# Side-chain replacements in a nanobody against a lasso peptide biosynthesis B2 protein

The nanobody covered a surface of loops, neighbouring strands and flanking helices on the lasso peptide biosynthesis B2 protein from Xanthomonadaceae. All structures, and every gain, loss or tie described here, were computed rather than measured.

Target sequence: MQKPLGHYTEVVAIVLAAKLRLELLPFAQVLDRVARGRRSAGVWNASSPAPEEDRLIRAAAVFRQVRLFVPVGMRCLIDSLALVKFLQKRKLHANIVFGVAIDPFSAHCWVQAGDLVLNDTLGNVASHIPIRVV

Starting nanobody: QVQLQESGGGLVQAGDSLRLSCTTSGSLFRLPNMGWFRQAPGEEREFGASITSRGRTEYADSVKGRFTISRDNAKNTVYLQMNSLKAEDTAVYYCAARLRTVVEPYPPYRYWGQGTQVTVSS

Structure prediction before any mutation:
């Protein structure tokens, strides 16, 4: 009962901060903060140990479960920024991927670590052509 | 779009070795989970081997010990080293790729190459 709510305050704060930054700062600055937070946590590479992947999976699951109870509308960009921040606080690395679909036009983003998508279905991801990674 | 291009197929004799390569292009960020499949004439496509972006491998029982999958992330390339080839290894070999997600178990391979023919004669 209490496990999803144990992170509630933290997730609310992160989501609200992401929302406010998007409203108040130039988009380029918001993305730069993501990149700076990644650098301070060290360098990920393809030879990273497998236990980091297990931690990524668990942390993303916790965030997703708690996020359902946060009374802020779900939006791919806010949620992707928030998830990346939640992971960075746990010294876990992931990227935000921005993609587009062209018939009809659609813009979407998601969080990905290596080949693992953390906050979306593969149907949604596969329907968009990736154009930028932060 | 993710594009996969196989190379290295050809005609060899039983007992020979052959190395297949699969180069990805248009991939946005990181090499996805990559696999090699094969399809003999009149048969369904079957799994051969796979490798994750972090290098973990899996093999079908029919090729374990004879085939080795590896990857070079700097070149966006996955290799299949095939040793001790047998006539029954004759097939079109396909490179395939998928991403994984925490919200879906066992996602399908969504990206496929055109295939490369491997023919093993006696």
């Amino acid at each position: 009962m209490q496990k999803p709510l144990g992170h509630y305050t933290e997730v609310v704060a992160i989501v609200l901060a992401a929302k406010l930054r998007l409203e108040l700062l130039p988009f380029a600055q918001v993305l730069d903060r993501v990149a700076r937070g990644r650098r301070s946590a060290g360098v990920w590479n393809a030879s990273s140990p497998a236990p980091e992947e297990d931690r990524l999976i668990r942390a993303a699951a916790v965030f997703r479960q708690v996020r359902l109870f946060v009374p802020v509308g779900m939006r791919c960009l806010i949620d992707s920024l928030a998830l990346v921040k939640f992971l960075q606080k746990r010294k876990l690395h992931a990227n935000i991927v921005f993609g587009v679909a062209i018939d009809p036009f659609s813009a979407h983003c998601w969080v990905q670590a290596g080949d693992l998508v953390l906050n979306d279905t593969l149907g949604n991801v596969a329907s968009h052509i990736p154009i930028r990674v932060v | 779009q993710v594009q996969l291009q196989e190379s290295g197929g050809g005609l060899v004799q039983a007992g020979d070795s052959l190395r297949l390569s699969c180069t990805t292009s248009g991939s946005l960020f990181r090499l996805p989970n990559m696999g090699w499949f094969r399809q003999a004439p009149g048969e369904e496509r079957e799994f051969g081997a796979s490798i994750t972006s972090r290098g973990r491998t899996e093999y079908a029982d029919s090729v374990k010990g004879r085939f080795t999958i590896s990857r070079d992330n700097a070149k966006n390339t996955v290799y299949l080293q095939m040793n001790s080839l047998k006539a029954e290894d004759t097939a079109v070999y396909y490179c395939a790729a998928r991403l994984r997600t925490v919200v879906e178990p066992y996602p399908p391979y969504r990206y496929w190459g055109q295939g490369t023919q491997v023919t093993v004669s006696s």

Numbering is sequential along each chain and follows no antibody scheme. Initially, CDR1 lay against target Pro130 to Val133, CDR2 met target Asp115, and CDR3 paired with the backbone of target Asp115 and Val117. Each round modified the best design so far, called the parent.

## Round 1: L28P

With L28P in CDR1, the binder was predicted to rank alongside the parent. Leu28 had lain against target Pro130, Ile131, Arg132 and Val133, whereas proline reached only Pro130. The wider contact apparently added little in this design, and the parent was retained.

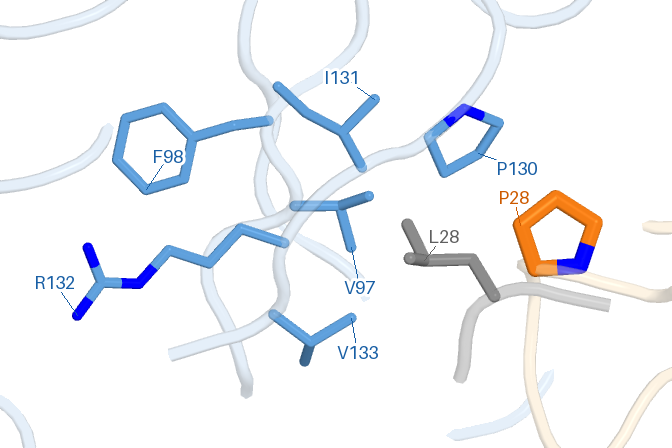
L28P near target Pro130 to Val133, with the old side chain gray, the new one orange and target residues blue. These views use one predicted model apiece and draw its polar contacts as dashes; the text counts only contacts that most of the models share.

## Round 2: V103L

When V103L was made in CDR3, the binder was predicted to bind better. Valine had made no lasting contact, but leucine reached target Arg64 and Asp120. Its extra carbon probably bridged a gap to the surface. V103L was carried forward.

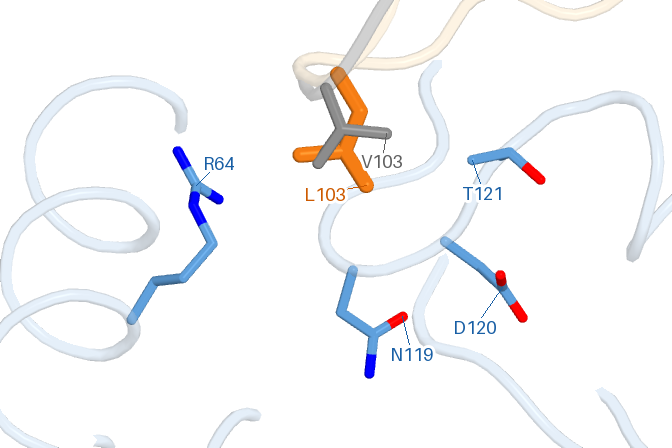
V103L near target Arg64, Asn119, Asp120 and Thr121.

## Round 3: F29M

F29M in CDR1 produced tighter predicted binding than the parent. Phenylalanine had rested on target Val97, Gln112 and Val133, while methionine found no consistent partner. Binder Ser53, however, gained a backbone hydrogen bond to target Asp115, so removing the rigid ring may have let the binder settle differently. F29M was kept.

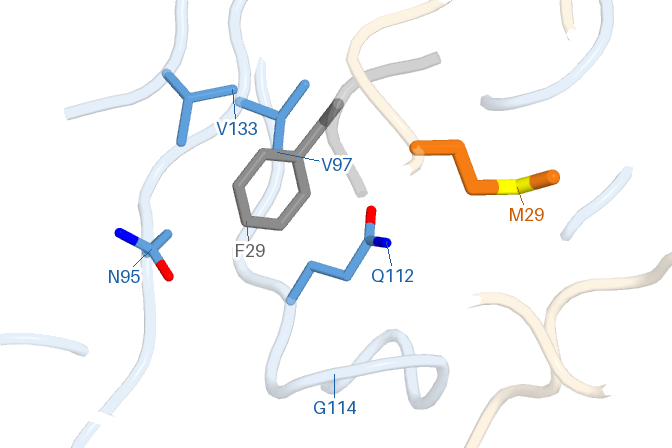
F29M near target Val97, Gln112 and Val133.

## Round 4: R110I

For R110I in CDR3, the computed verdict was unfavorable. Arginine had contacted target Ala126, and the shorter, uncharged isoleucine met Leu122 instead. Binder Met29 gained contact with target Gln112, but binder Ser53 lost its backbone hydrogen bond to target Asp115. The new packing apparently did not compensate, and the parent stood.

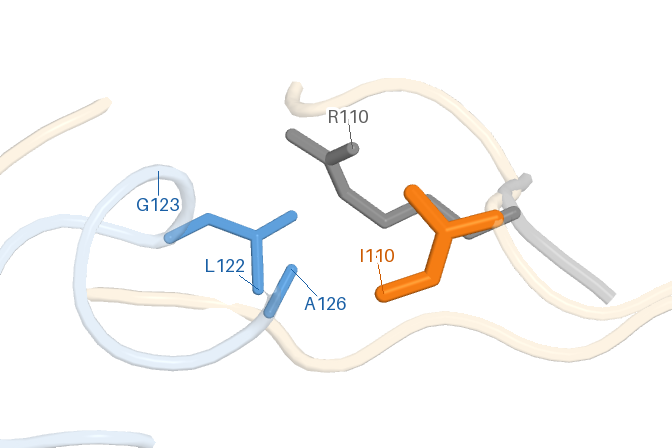
R110I near target Leu122, Gly123 and Ala126.

## Round 5: L99Y

After L99Y in CDR3, affinity was expected to stay about level. Leucine had touched target Gln112 and Asp115, and tyrosine kept only Asp115. Binder Thr101 lost hydrogen bonds to the target backbone, and binder Leu103 left target Arg64. New contacts, from binder Met29 to target Trp110 and binder Thr101 to target Thr121, may have offset these losses. L99Y was not adopted.

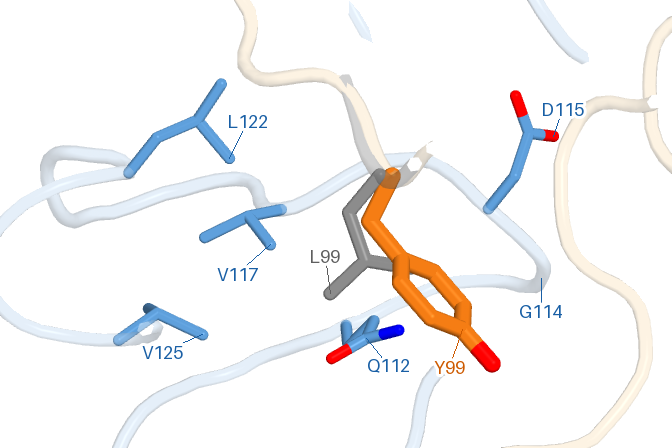
L99Y near target Gln112, Asp115 and Val117.

## Round 6: T101L and R110N

With T101L and R110N together in CDR3, predicted binding suffered. Leu101 lay against target Val117, Thr121 and Leu122 but lacked the hydroxyl that had bonded to the backbone of Val117 and Asp120. Binder Asn110 left target Ala126 and only grazed Leu122. Either replacement could have outweighed the contacts gained elsewhere, and neither was kept.

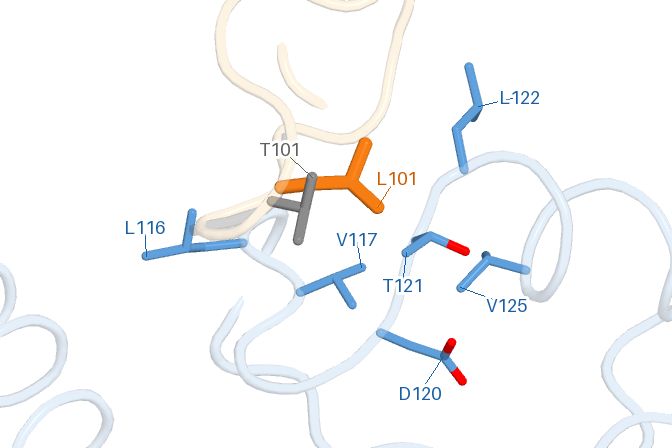
T101L near target Val117, Asp120, Thr121 and Leu122.

## Round 7: S53N

With S53N in CDR2, the binder was predicted to rank below the parent. Serine had fitted against target Gly114 and Asp115, hydrogen bonding to the latter's backbone and side chain. Asparagine only brushed these residues, suggesting that it was too large for this close polar fit. Serine stayed.

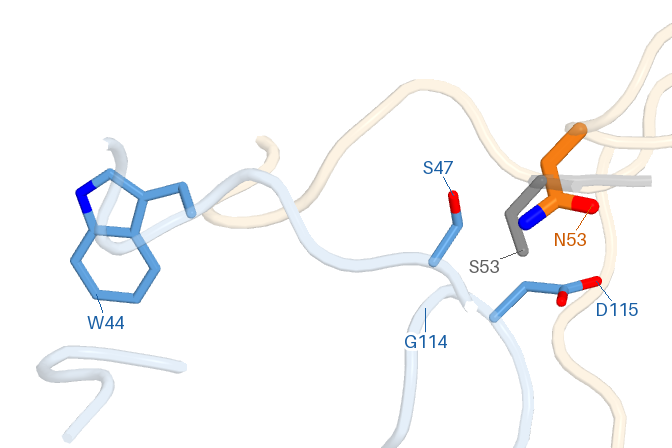
S53N near target Gly114 and Asp115.

## Round 8: E104V

When E104V was made in CDR3, the binder was predicted to bind far worse. Glutamate had contacted target Thr121 and Leu122 and hydrogen bonded to the Leu122 backbone. Valine, whose side chain cannot form such a bond, kept only packing against Leu122. Binder Thr101 also lost its bonds to the target backbone and binder Val102 left target Leu116, suggesting that glutamate had steadied the whole segment. E104V was discarded.

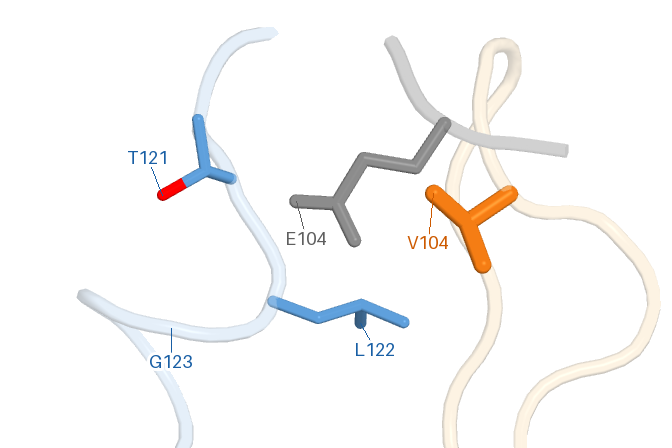
E104V near target Thr121, Leu122 and Gly123.

## Round 9: N33P

N33P in CDR1 produced far looser predicted binding than the parent. Asparagine had rested against target Asp115, but the variant could not be placed reliably on the target, leaving no contacts to compare. Proline restricts the backbone and removes its amide hydrogen, which may have distorted the loop. The parent was retained.

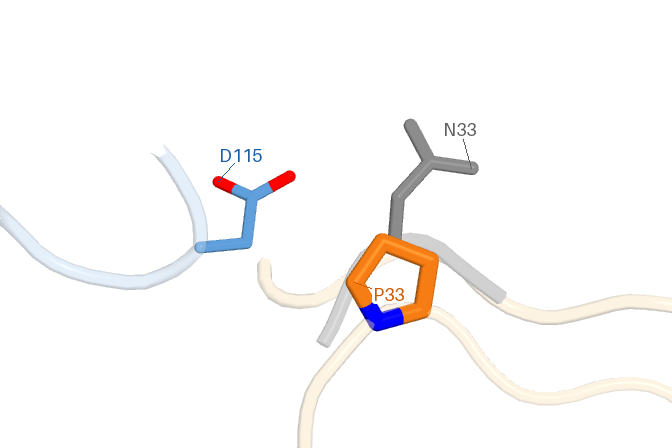
N33P near target Asp115.

## Round 10: T52K

For T52K in CDR2, the computed verdict was strongly unfavorable. Threonine had only skimmed target Asp115, and lysine found no stable partner despite that nearby negative charge. Adjacent binder Ser53 lost packing and hydrogen bonds with Asp115, so the long side chain probably displaced its neighbour. T52K was dropped.

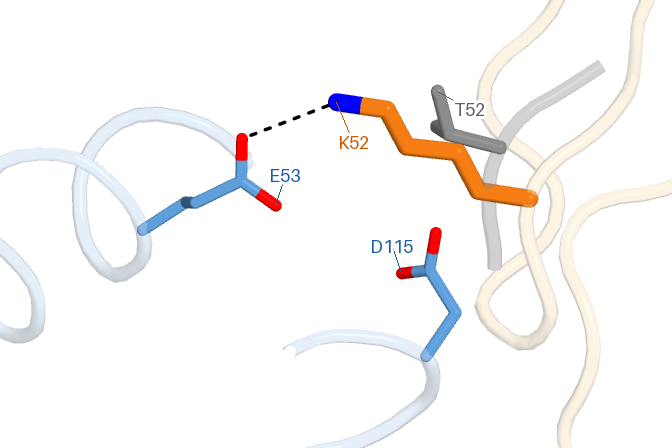
T52K near target Glu53 and Asp115.

## Round 11: T101S and R110H

After T101S and R110H in CDR3, affinity was expected to decrease. Ser101 kept the hydrogen bond to the backbone of target Asp120 but lost that to Val117. Binder His110 touched target Leu122 and Ala126, while binder Ser53 lost contact with target Gly114 and its backbone bond to Asp115. This round could not separate the replacements' effects, and both were set aside.

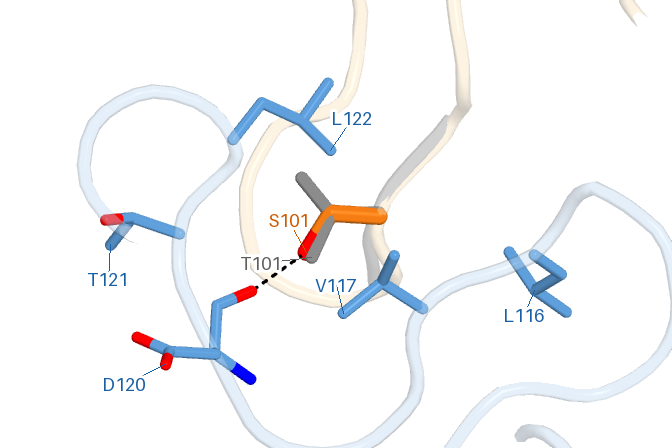
T101S near target Val117, Asp120 and Leu122.

## Round 12: R110D

With R110D in CDR3, modelled binding suffered. The short, acidic aspartate lost arginine's contact with target Ala126 and made no other. Because the histidine variant had kept that contact and still fared worse, arginine's charge or length may have mattered, although no salt bridge was seen. Arginine remained.

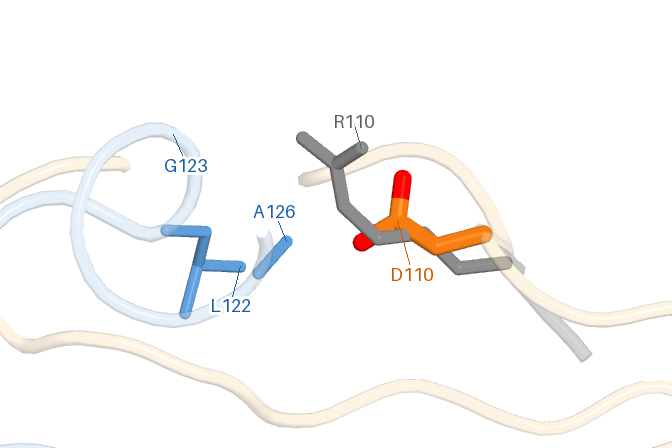
R110D near target Leu122, Gly123 and Ala126.

## Round 13: P32L and Y106P

With P32L in CDR1 and Y106P in CDR3, the binder was predicted to rank above the parent. Position 32 still only grazed target Asp115, and position 106 still had no persistent contact. Instead, binder Leu31 gained packing against target Val97 and Gln112 and a backbone hydrogen bond to Gln112. Removing one proline and adding another plausibly reshaped the loops, though neither could be credited alone. Both were carried forward.

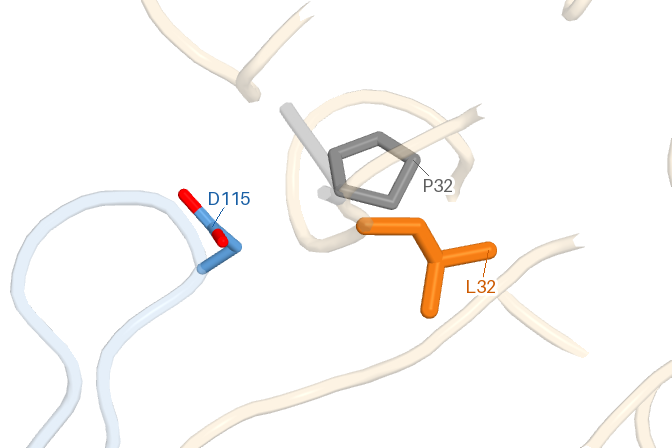
P32L near target Asp115.

## Round 14: L31V

When L31V was made in CDR1, the binder was predicted to bind far worse. Valine preserved the backbone hydrogen bond to target Gln112 but lost leucine's packing against Val97, Gln112, Pro130 and Val133. It was probably too short to fill this largely nonpolar patch, and leucine was retained.

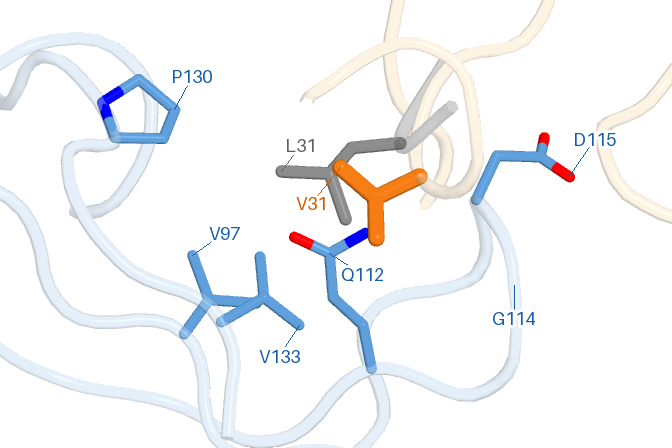
L31V near target Val97, Gln112, Pro130 and Val133.

## Round 15: L28F

L28F in CDR1 produced tighter predicted binding than the parent. In that parent, Leu28 only brushed target Val133, whereas phenylalanine covered Pro130, Ile131, Arg132 and Val133. Binder Ser27 also reached Pro130. The broad ring apparently outweighed the loss of binder Arg54's hydrogen bond to target Ser48 and binder Leu99's contact with target Asp115. L28F was kept.

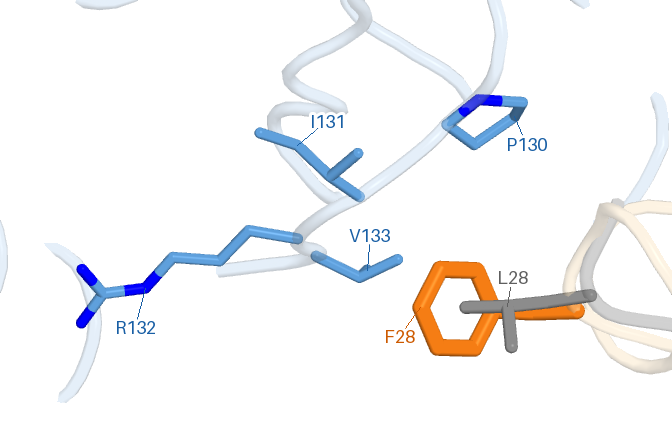
L28F near target Pro130, Ile131, Arg132 and Val133.

## Round 16: L99V and T101S

For L99V and T101S in CDR3, the computed verdict was neutral. Val99 met target Leu122 as leucine had. Binder Ser101 lost packing and a hydrogen bond with target Val117 but kept the Asp120 backbone bond and Leu122 contact. Together, the smaller side chains seemed to preserve enough of the interface, and the parent stood.

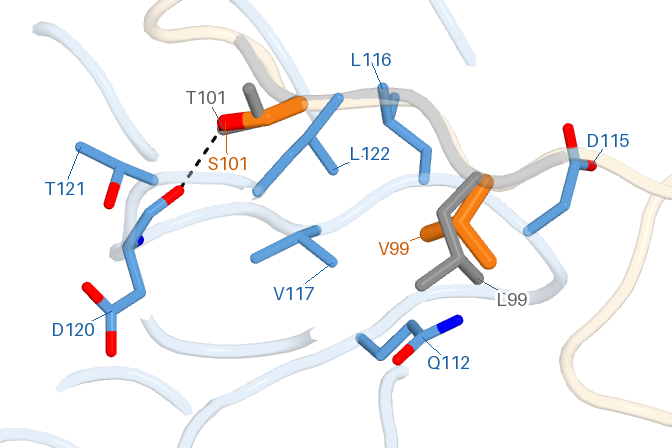
L99V and T101S near target Val117, Asp120 and Leu122.

## The design with L28F, F29M, P32L, V103L and Y106P

The best design overall came from round 15 and was predicted to bind far better than the starting nanobody, with a confidently modelled interface.

Final nanobody: QVQLQESGGGLVQAGDSLRLSCTTSGSFMRLLNMGWFRQAPGEEREFGASITSRGRTEYADSVKGRFTISRDNAKNTVYLQMNSLKAEDTAVYYCAARLRTVLEPPPPYRYWGQGTQVTVSS

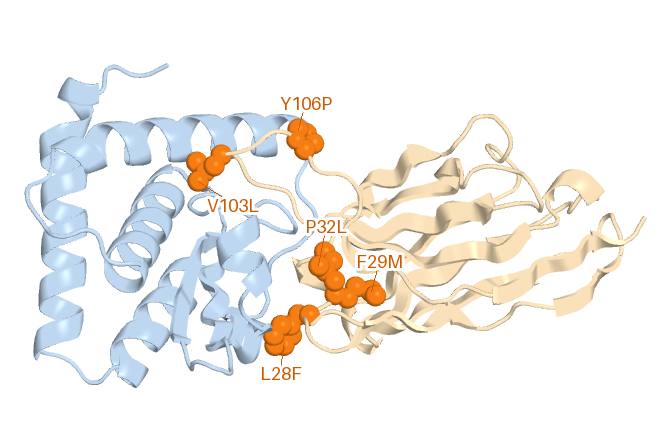
The final complex, with the target pale blue, the binder pale orange and side chains that differ from the start as orange spheres.

## What the predictions favored

The predictions favored a CDR3 running along target Asp115 to Leu122. Binder Arg100 and Val102, never varied, paired with the target backbone. Arg100 also formed salt bridges with target Glu53 and Asp115, while Val102 met nonpolar target Ile57, Leu116 and Leu118. Around them, the preferred binder had leucine's reach at 103, a hydrogen-bonding glutamate at 104 and, less certainly, a small hydroxyl side chain at 101. Position 99 was more tolerant.

On the target strands around Val97 and Pro130 to Val133, the models favored sizeable hydrophobic side chains, binder Phe28 and Leu31, with methionine preferred to phenylalanine at 29. Binder Leu32 and Pro106 helped as a pair, apparently indirectly. Beside target Asp115, the small, polar binder Ser53 fitted closely.

The predictions argued against bulkier residues at binder positions 52 and 53, proline at 33, a shorter side chain at 31 and a nonpolar one at 104. Every variant lacking binder Arg110 also fared worse, although the final contacts did not explain why.